# Mutating a nanobody against a Priestia DUF2564 family protein

One helical glutamate stands out on the target, a DUF2564 family protein from Priestia: three residues of the starting nanobody hydrogen-bond to it. The structures and binding effects described here, however plausible, are computed predictions rather than measurements.

Target sequence: MNSYTHIKEALQLAEQAVYQGQMNLDAANFQKAQMHLNMVQQQINEQKEAASGDKELRRMEEHLRHLREAQQAIQQNF

Starting binder: QVQLVETGGGLVQPGGSLRLSCTASGFTVEDDAMNWVRQAPGKGLEWLSGISEITDSAYYVDSVKGRFTISRDNAKNTLYLQMNSLQPDDTAVYFCARSDNGAPLNIADMDYWGQGTQVTVSS

Co-folded model of the target and the binder:
């Protein structure tokens, strides 16, 4: 089990919450997604202090940025 | 050059099953988010399912959840959609599509599309 398992698990929760908000526009789903995205960002930041430059970590950070962009795109509907 | 080719469509009776295949060339299917999207006659594009390249998690629109299963075979560089319990309103052209940089649900972020395969559900 690699050192990024907890970040991937957090990303799965964030992905699920973002996609649920896209399928069912709802302020509660939006806030749930925001909470999960903040948790993932915090975990990535902590890991970057220990392992900056890691390709897998950069891919996860890029994915997080795209999920945040998806949230911004639906925010205009609230 | 990136290319996606769908196969496996056809005519099936209500309640039947089909498995669609999407064979990729020019990239590796495990490296990008992959999606199935359909277009019913006279309708717009509807995202159905996607698989994340980061988490390997599969996601589905509610109307197909429990009936359709997305998967991939990395050795064959092929994406699949297993469709069970098909209904007449599943009649559509089915496309596979690659998301270069985005959540699987966002059709606007899909950069390469196959030509589509026709699925017709009729008695």
């Amino acid at each position: 089990m690699n050192s990024y398992t907890h970040i991937k698990e957090a990303l799965q929760l964030a992905e699920q919450a973002v996609y649920q908000g896209q399928m069912n526009l709802d302020a509660a789903n939006f806030q749930k997604a925001q909470m999960h995205l903040n948790m993932v960002q915090q975990q990535i930041n902590e890991q970057k202090e220990a392992a900056s430059g890691d390709k897998e970590l950069r891919r996860m950070e890029e994915h997080l940025r795209h999920l945040r962009e998806a949230q911004q795109a639906i925010q205009q509907n609230f | 050059q990136v290319q996606l080719v769908e196969t496996g469509g056809g005519l099936v009776q209500p309640g039947g099953s089909l498995r669609l295949s999407c064979t990729a060339s020019g990239f590796t299917v495990e490296d990008d988010a992959m999606n199935w999207v359909r277009q019913a006659p006279g309708k717009g594009l509807e995202w159905l399912s996607g698989i994340s390249e980061i988490t390997d998690s599969a996601y589905y629109v509610d109307s197909v959840k429990g009936r359709f299963t997305i998967s991939r075979d990395n050795a064959k560089n092929t994406l699949y959609l297993q469709m069970n319990s098909l209904q007449p309103d599943d009649t559509a052209v089915y496309f596979c599509a690659r998301s270069d940089n985005g959540a699987p649900l966002n059709i606007a972020d899909m950069d390469y599309w196959g030509q589509g395969t026709q699925v017709t559900v009729s008695s």

Numbering runs sequentially along each chain, without an antibody scheme. The glutamate is Glu15, and its partners are Ser52, Thr55 and Tyr59 in CDR2, the second of the binder's three recognition loops. Every mutation is in the binder, and each trial starts from the best design so far, called the working design.

1. Ile54 in CDR2 rests against target Arg59 and His63. In CDR3, Asn101 meets target His66, and Leu105 meets target Tyr19 and Gln22. Do Ile54Ser, Asn101Pro and Leu105Arg together affect binding? They seem to: predicted binding weakens. No reliable bound structure emerges, so the loss of two hydrophobic side chains is only a possible cause.

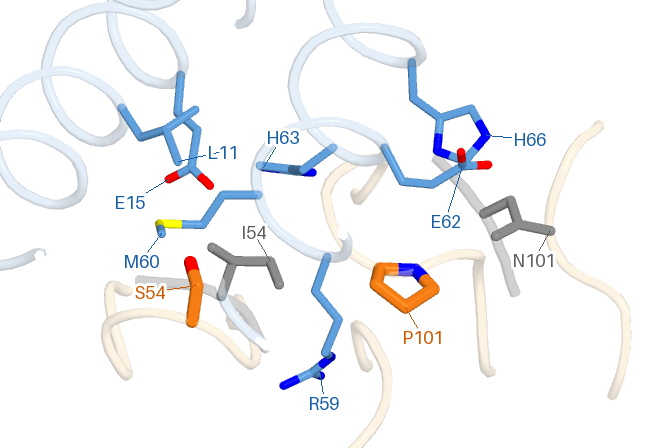
Ile54Ser and Asn101Pro are overlaid on the earlier pose, with old side chains gray, new ones orange and target residues, including Arg59, His63 and His66, blue. Throughout, dashed lines are the polar contacts of just the one model drawn; some don't hold up in repeat predictions, and the text doesn't count them.

2. Tyr59 in CDR2 hydrogen-bonds to target Glu15 and lies against Glu15, Gln16 and Tyr19. Is Tyr59Ser a help, a hindrance or neither? A predicted hindrance. The variant's placement is uncertain, but serine is probably too short to put its hydroxyl where tyrosine does, and it has no ring to cover the helix.

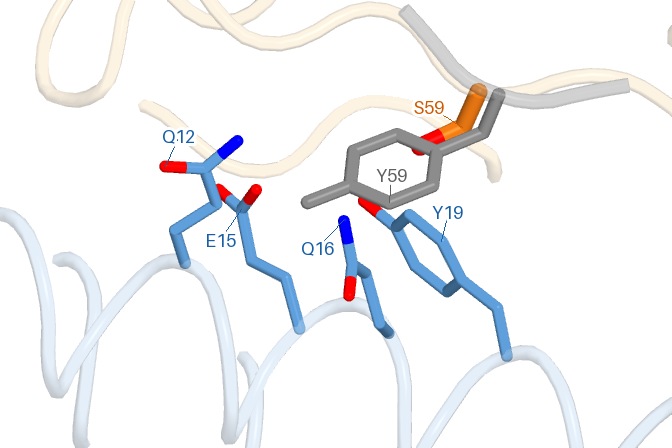
Tyr59Ser is shown with target Glu15, Gln16 and Tyr19.

3. In CDR3, Gly102 only grazes target His66, and Ala103 grazes target Tyr19 and Leu67. Where does a variant with Gly102Phe and Ala103Leu stand against the working design? Far ahead in predicted binding, and it becomes the working design. Leu103 nestles against target Val18 and Tyr19, while Phe102 brushes target Glu15, His63 and Leu67. The binder's framework also engages Tyr19, through Trp47 packing and a hydrogen bond from the Tyr60 backbone. Burying more nonpolar surface probably helps, though neither mutation can be credited alone.

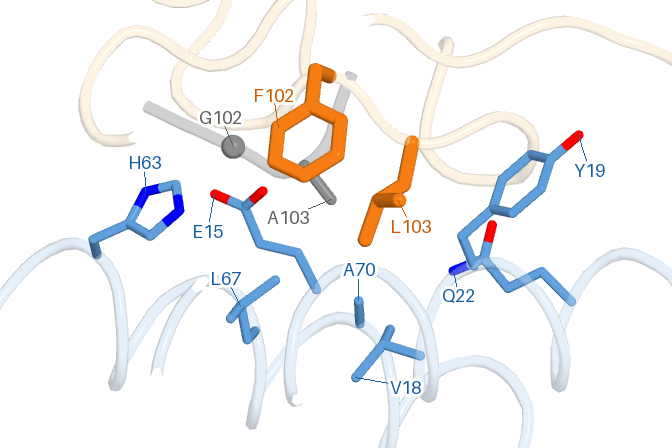
Gly102Phe and Ala103Leu appear with target Val18, Tyr19, His63 and Leu67.

4. In CDR3, Pro104 sits against target Tyr19, while Asn106 has no lasting contact. Can you tell whether Pro104Tyr and Asn106Tyr affect binding? They appear to: modelled binding weakens sharply, with no dependable pose. The loop may need proline's rigidity, or may lack room for two more rings.

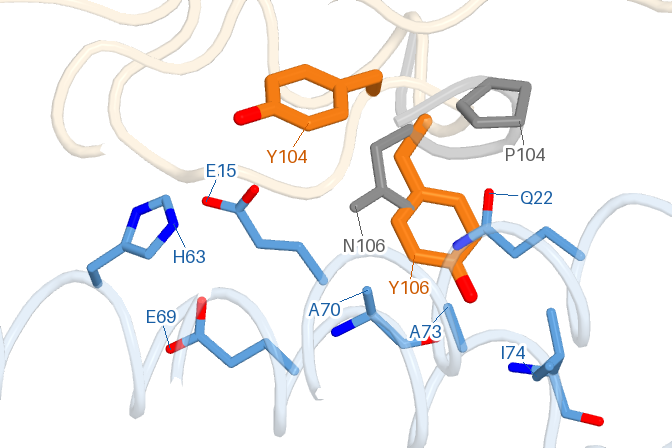
Pro104Tyr and Asn106Tyr are overlaid on the earlier pose, with target Gln22, Glu69 and Ala70.

5. Val29 in CDR1 and Asp100 in CDR3 make no consistent contact, and Asn101 now just skims target His66. What is your verdict on Val29Pro, Asp100His and Asn101Trp? A hindrance to predicted binding. Trp101 lies against target Glu62, His63 and His66, while the other two remain uninvolved. These contacts do not explain the decline.

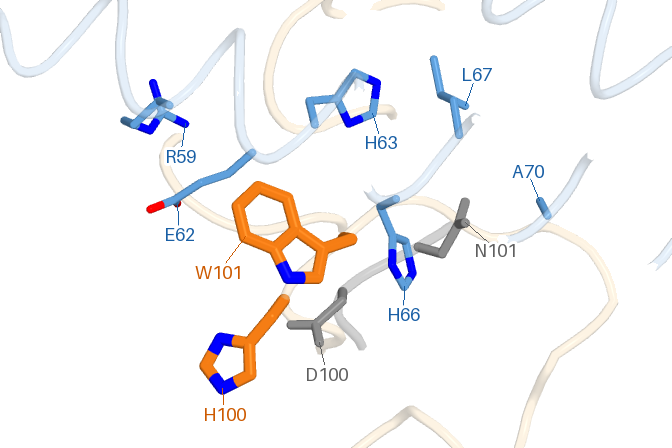
Asn101Trp and Asp100His are drawn with target Glu62, His63 and His66.

6. Leu103 covers target Val18 and Tyr19, and Leu105 holds target Gln22 through packing and a backbone hydrogen bond. Where do Leu103Ser and Leu105Arg leave the binder? Far behind the working design in computed binding. The complex cannot be placed reliably, but trading both leucines for polar residues plausibly strips CDR3 of a hydrophobic patch.

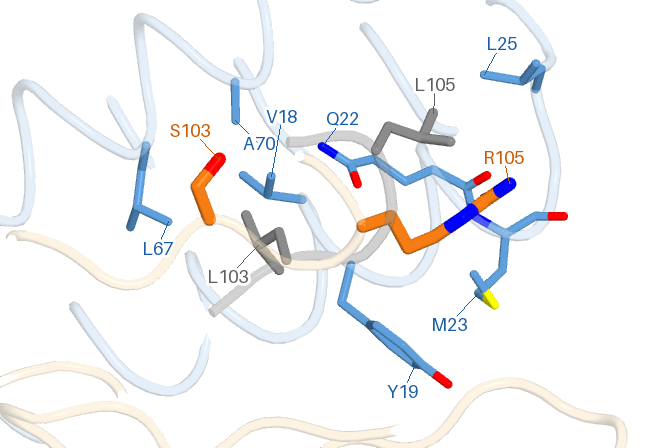
Leu103Ser and Leu105Arg are superimposed on the earlier pose, with target Val18, Tyr19 and Gln22.

7. Ile54 leans on target Arg59 and His63, nearby Ser57 hydrogen-bonds to target Gln12, and Leu105 holds target Gln22. Do Ile54Ser, Ser57Thr and Leu105Arg make a difference? Apparently: predicted binding weakens. Ser54 hydrogen-bonds to His63, Thr57 keeps the Gln12 bond, and Arg105 bonds to the Gln22 backbone and reaches target Leu25. Elsewhere the binder gains contacts with target His63 and His66, but Asp31 loses its backbone bond to Arg59 and Thr55 its packing against Glu15. The new polar contacts may not repay those losses.

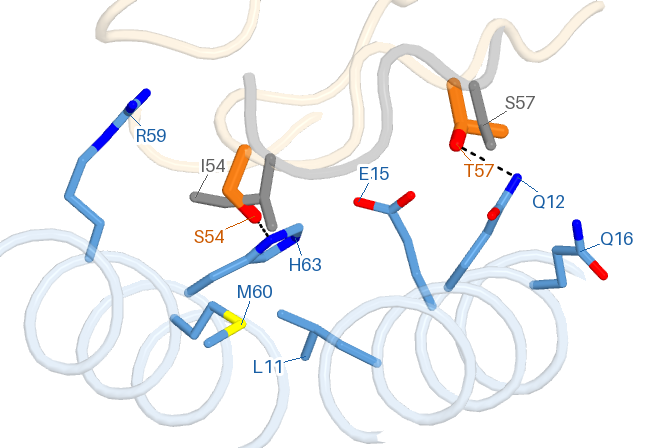
Ile54Ser and Ser57Thr appear with target Gln12, Arg59 and His63.

8. Leu103 contacts target Val18 and Tyr19, Leu105 contacts target Gln22, and Asn106 has no regular partner. Would Leu103Arg, Leu105Gly and Asn106Asp help, hinder or do neither? They greatly hinder predicted binding. With no trustworthy structure, one can only infer that charge suits the surface around Val18 poorly, or that glycine loosens the loop.

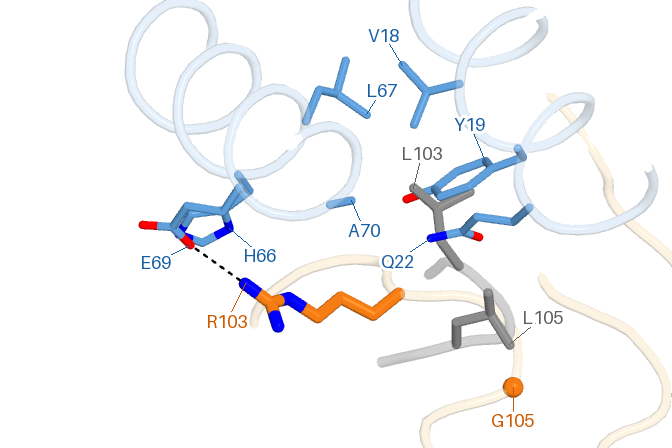
Leu103Arg and Leu105Gly are shown with target Val18, Tyr19 and Gln22.

9. Glu53 in CDR2 hydrogen-bonds to target His63, Phe102 brushes target Glu15, His63 and Leu67, and Leu103 covers target Val18 and Tyr19. Where does a variant with Glu53Asp, Phe102Pro and Leu103Ser stand? Far behind in modelled binding, with no settled pose. Removing both large nonpolar side chains gained in trial 3 is a likely cause, although the shorter acid may contribute.

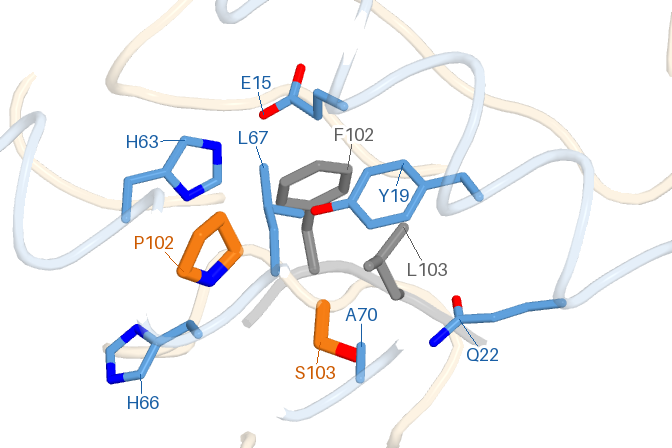
Phe102Pro and Leu103Ser are drawn with target Glu15, Tyr19 and Leu67.

10. Asp100 has no stable partner on the target. Does Asp100His alone affect binding? It seems to: predicted binding weakens. Histidine finds no partner either, so the contacts offer no explanation, but this mutation may account for some of the decline in trial 5.

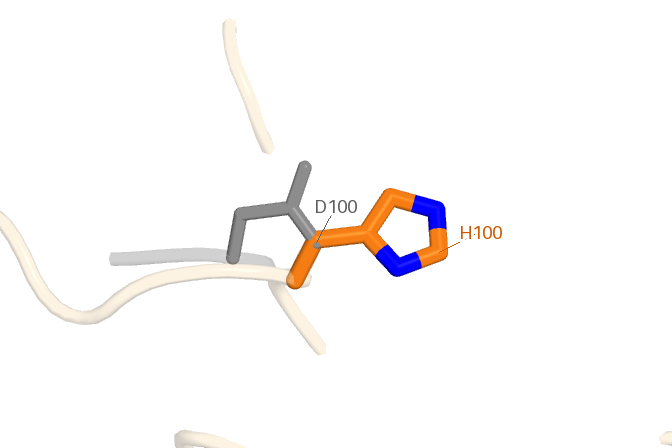
Asp100His is shown with the old binder laid onto the new pose and no target residue near enough to draw.

11. Val29 and Asp100 lack lasting contacts, while Glu53 bonds to target His63. How would you judge Val29Pro, Glu53Ile and Asp100His together? A help to predicted binding, and all three enter the working design. Pro29 stays uninvolved, Ile53 grazes target Arg59, and His100 now rests on target His66. Binder Asp32 gains packing against His63 and hydrogen bonds to both target histidines. Removing Glu53 may let this other acid take over, though the mutations' shares are unresolved. Since Asp100His alone fares worse, context seems to matter.

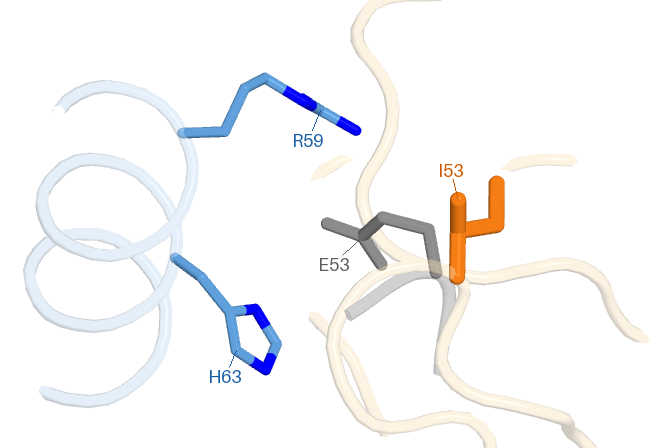
Glu53Ile appears with target Arg59 and His63.

12. Ser52 bonds to target Glu15, His100 rests on target His66, and Leu103 now combines packing against target Tyr19 with a backbone bond to target Gln22. Where do Ser52Leu, His100Ser and Leu103Val put the binder? Far behind the working design in predicted binding. No clear pose results, but leucine cannot replace serine's hydrogen bond, and the two smaller CDR3 residues probably give up packing.

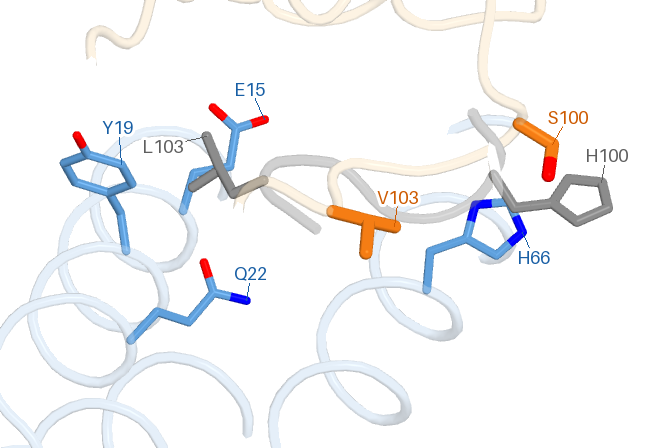
His100Ser and Leu103Val are shown with target Tyr19, Gln22 and His66.

13. Thr55 fits against target Leu11, Gln12 and Glu15, hydrogen-bonding to Glu15 and, through its backbone, to Gln12. Does Thr55Lys alter binding? It appears to: computed binding weakens. Lys55 touches only Gln12. Binder Ile54 gains packing and Asp31 trades its backbone bond to target Arg59 for a salt bridge, but Asp32 lets go of target His63. A compact hydroxyl seems to serve Glu15 better here than a long, positively charged chain.

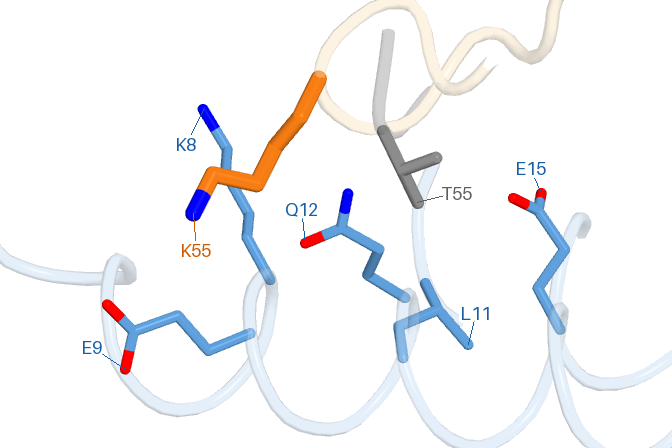
Thr55Lys is drawn with target Leu11, Gln12 and Glu15.

14. Ile54 lies against target Arg59, Met60 and His63, Phe102 against target Glu15, and Leu103 engages target Tyr19 and Gln22. Are Ile54Leu, Phe102Tyr and Leu103Ile a help, a hindrance or neither? A predicted hindrance. Leu54 gains a backbone bond to target Lys8 but leaves Arg59, and Tyr102 and Ile103 make only glancing contacts. Binder Asp32 loses its bond to His63, and His100 its packing against target His66. Exact shape apparently matters even among similar side chains.

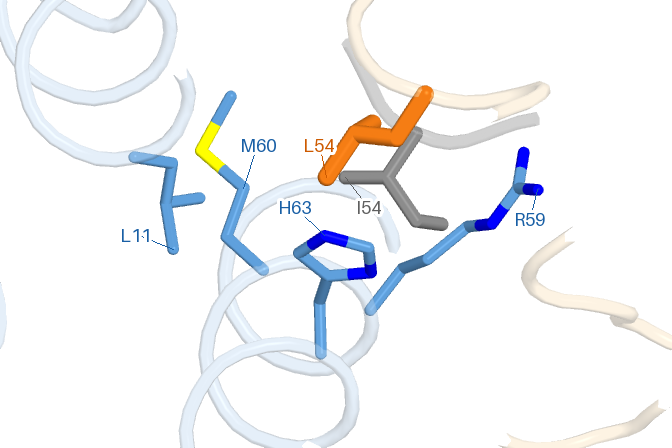
Ile54Leu appears with target Arg59, Met60 and His63.

15. Asp32 in CDR1 forms a salt bridge with target Arg59 and both touches and hydrogen-bonds to target His63 and His66. Leu103 engages target Tyr19 and Gln22. Where does a variant with Asp32Asn and Leu103Trp stand? Behind the working design in modelled binding. Trp103 spreads across target Glu15, Tyr19, Gln22 and Leu67, but Asn32 disengages. Losing the acid's network may outweigh the added packing.

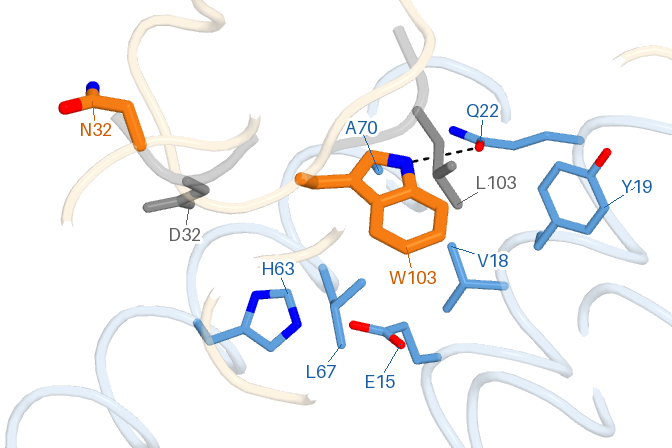
Asp32Asn and Leu103Trp are shown, the old binder laid onto the new pose, with target Tyr19, His63 and Leu67.

16. Ile54 meets target Arg59, Met60 and His63, Phe102 meets target Glu15, and Leu105 meets target Gln22. Do Ile54Lys, Phe102Gln and Leu105Gln affect binding? They seem to: predicted binding falls steeply, leaving no credible pose. Three nonpolar side chains disappear at once, and lysine may also be repelled by Arg59.

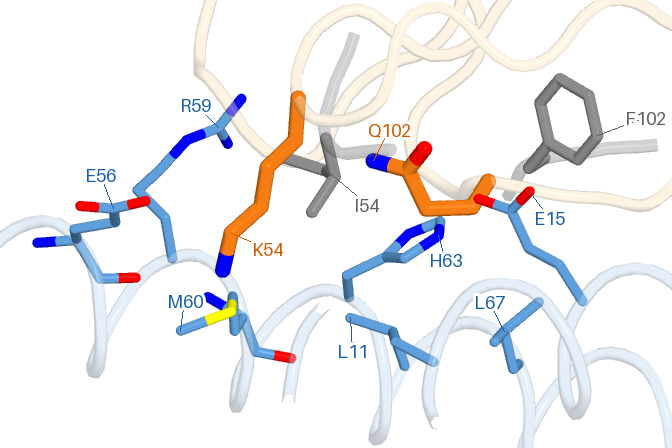
Ile54Lys and Phe102Gln are overlaid on the earlier pose, with target Glu15, Arg59 and His63.

17. Ser52 and Thr55 both bond to target Glu15, Thr55 also contacts target Leu11 and Gln12, and Asp56 skims target Lys8. What is your verdict on Ser52Leu, Thr55Tyr and Asp56Glu? A severe hindrance to computed binding. The new contacts are uncertain, but bulkier residues probably crowd the helix and break two bonds to Glu15.

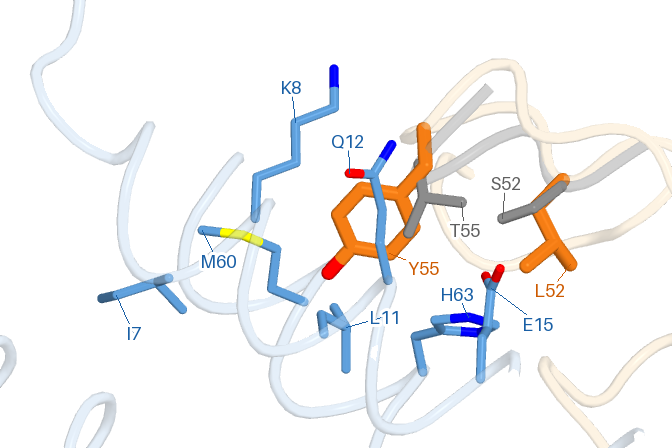
Ser52Leu and Thr55Tyr are superimposed on the earlier pose, with target Leu11, Gln12 and Glu15.

18. Asn101 rests against target His66. Where does Asn101Trp alone stand against the working design? Ahead in predicted binding, and it is kept. Trp101 lies against target Glu15, His63, Leu67 and Ala70 and hydrogen-bonds to target Gln22. Binder His100 gains a bond to target Glu69 and Pro104 meets target Gln22 and Met23, while Asp32 and Phe102 give up some packing. The broad ring probably helps by bridging two helices. In trial 5, with Glu53 still in the binder, it touches only one.

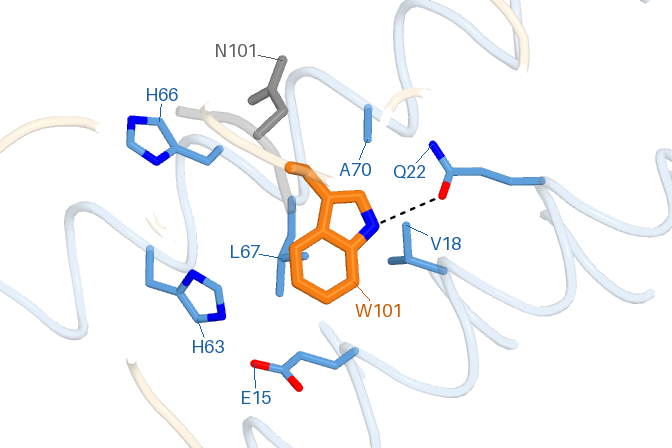
Asn101Trp is drawn with target Glu15, Gln22, His63, Leu67 and Ala70.

The best design overall comes from trial 18 and carries Val29Pro, Glu53Ile, Asp100His, Asn101Trp, Gly102Phe and Ala103Leu. It is predicted to bind far better than the starting binder, and its interface is modelled with confidence.

Final binder: QVQLVETGGGLVQPGGSLRLSCTASGFTPEDDAMNWVRQAPGKGLEWLSGISIITDSAYYVDSVKGRFTISRDNAKNTLYLQMNSLQPDDTAVYFCARSHWFLPLNIADMDYWGQGTQVTVSS

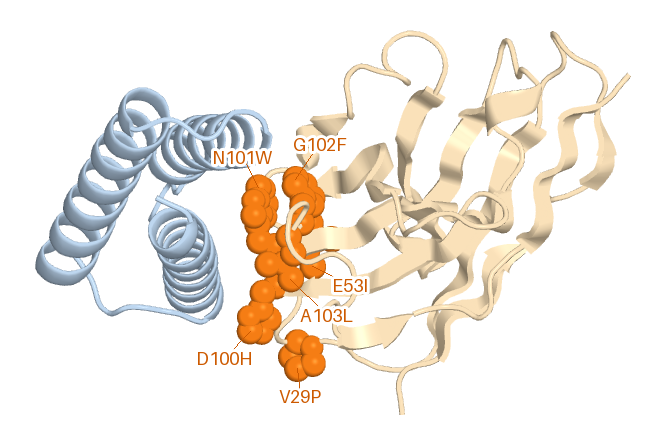
The whole final complex shows the target pale blue, the binder pale orange and the side chains that differ from the start as orange spheres.

Around target Gln12 and Glu15, the predictions favor hydroxyl groups from CDR2: small Ser52, Thr55 and Ser57, and aromatic Tyr59. Around target Arg59, His63 and His66, they favor the binder's nonpolar, branched Ile54 and acidic Asp32, although those preferences rest on combined mutations.

In CDR3, they favor Trp101 spanning the helices, with His100 meeting target His66 and Glu69 and a nonpolar stretch following. Binder Phe102 joins framework Trp47 and Tyr60 at target Tyr19, while Pro104 and Leu105 cover target Gln22, Met23 and Leu25. Binder Leu103 is not among the final contacts, yet every variant replacing it, always alongside other mutations, falls behind.

The predictions argue against bulk at binder positions 52 and 55, shrinking Tyr59, and polar or charged replacements for Ile54 or the nonpolar CDR3 stretch. They favor large rings where these add packing while the hydrogen bonds to target Glu15, His63 and His66 stay intact.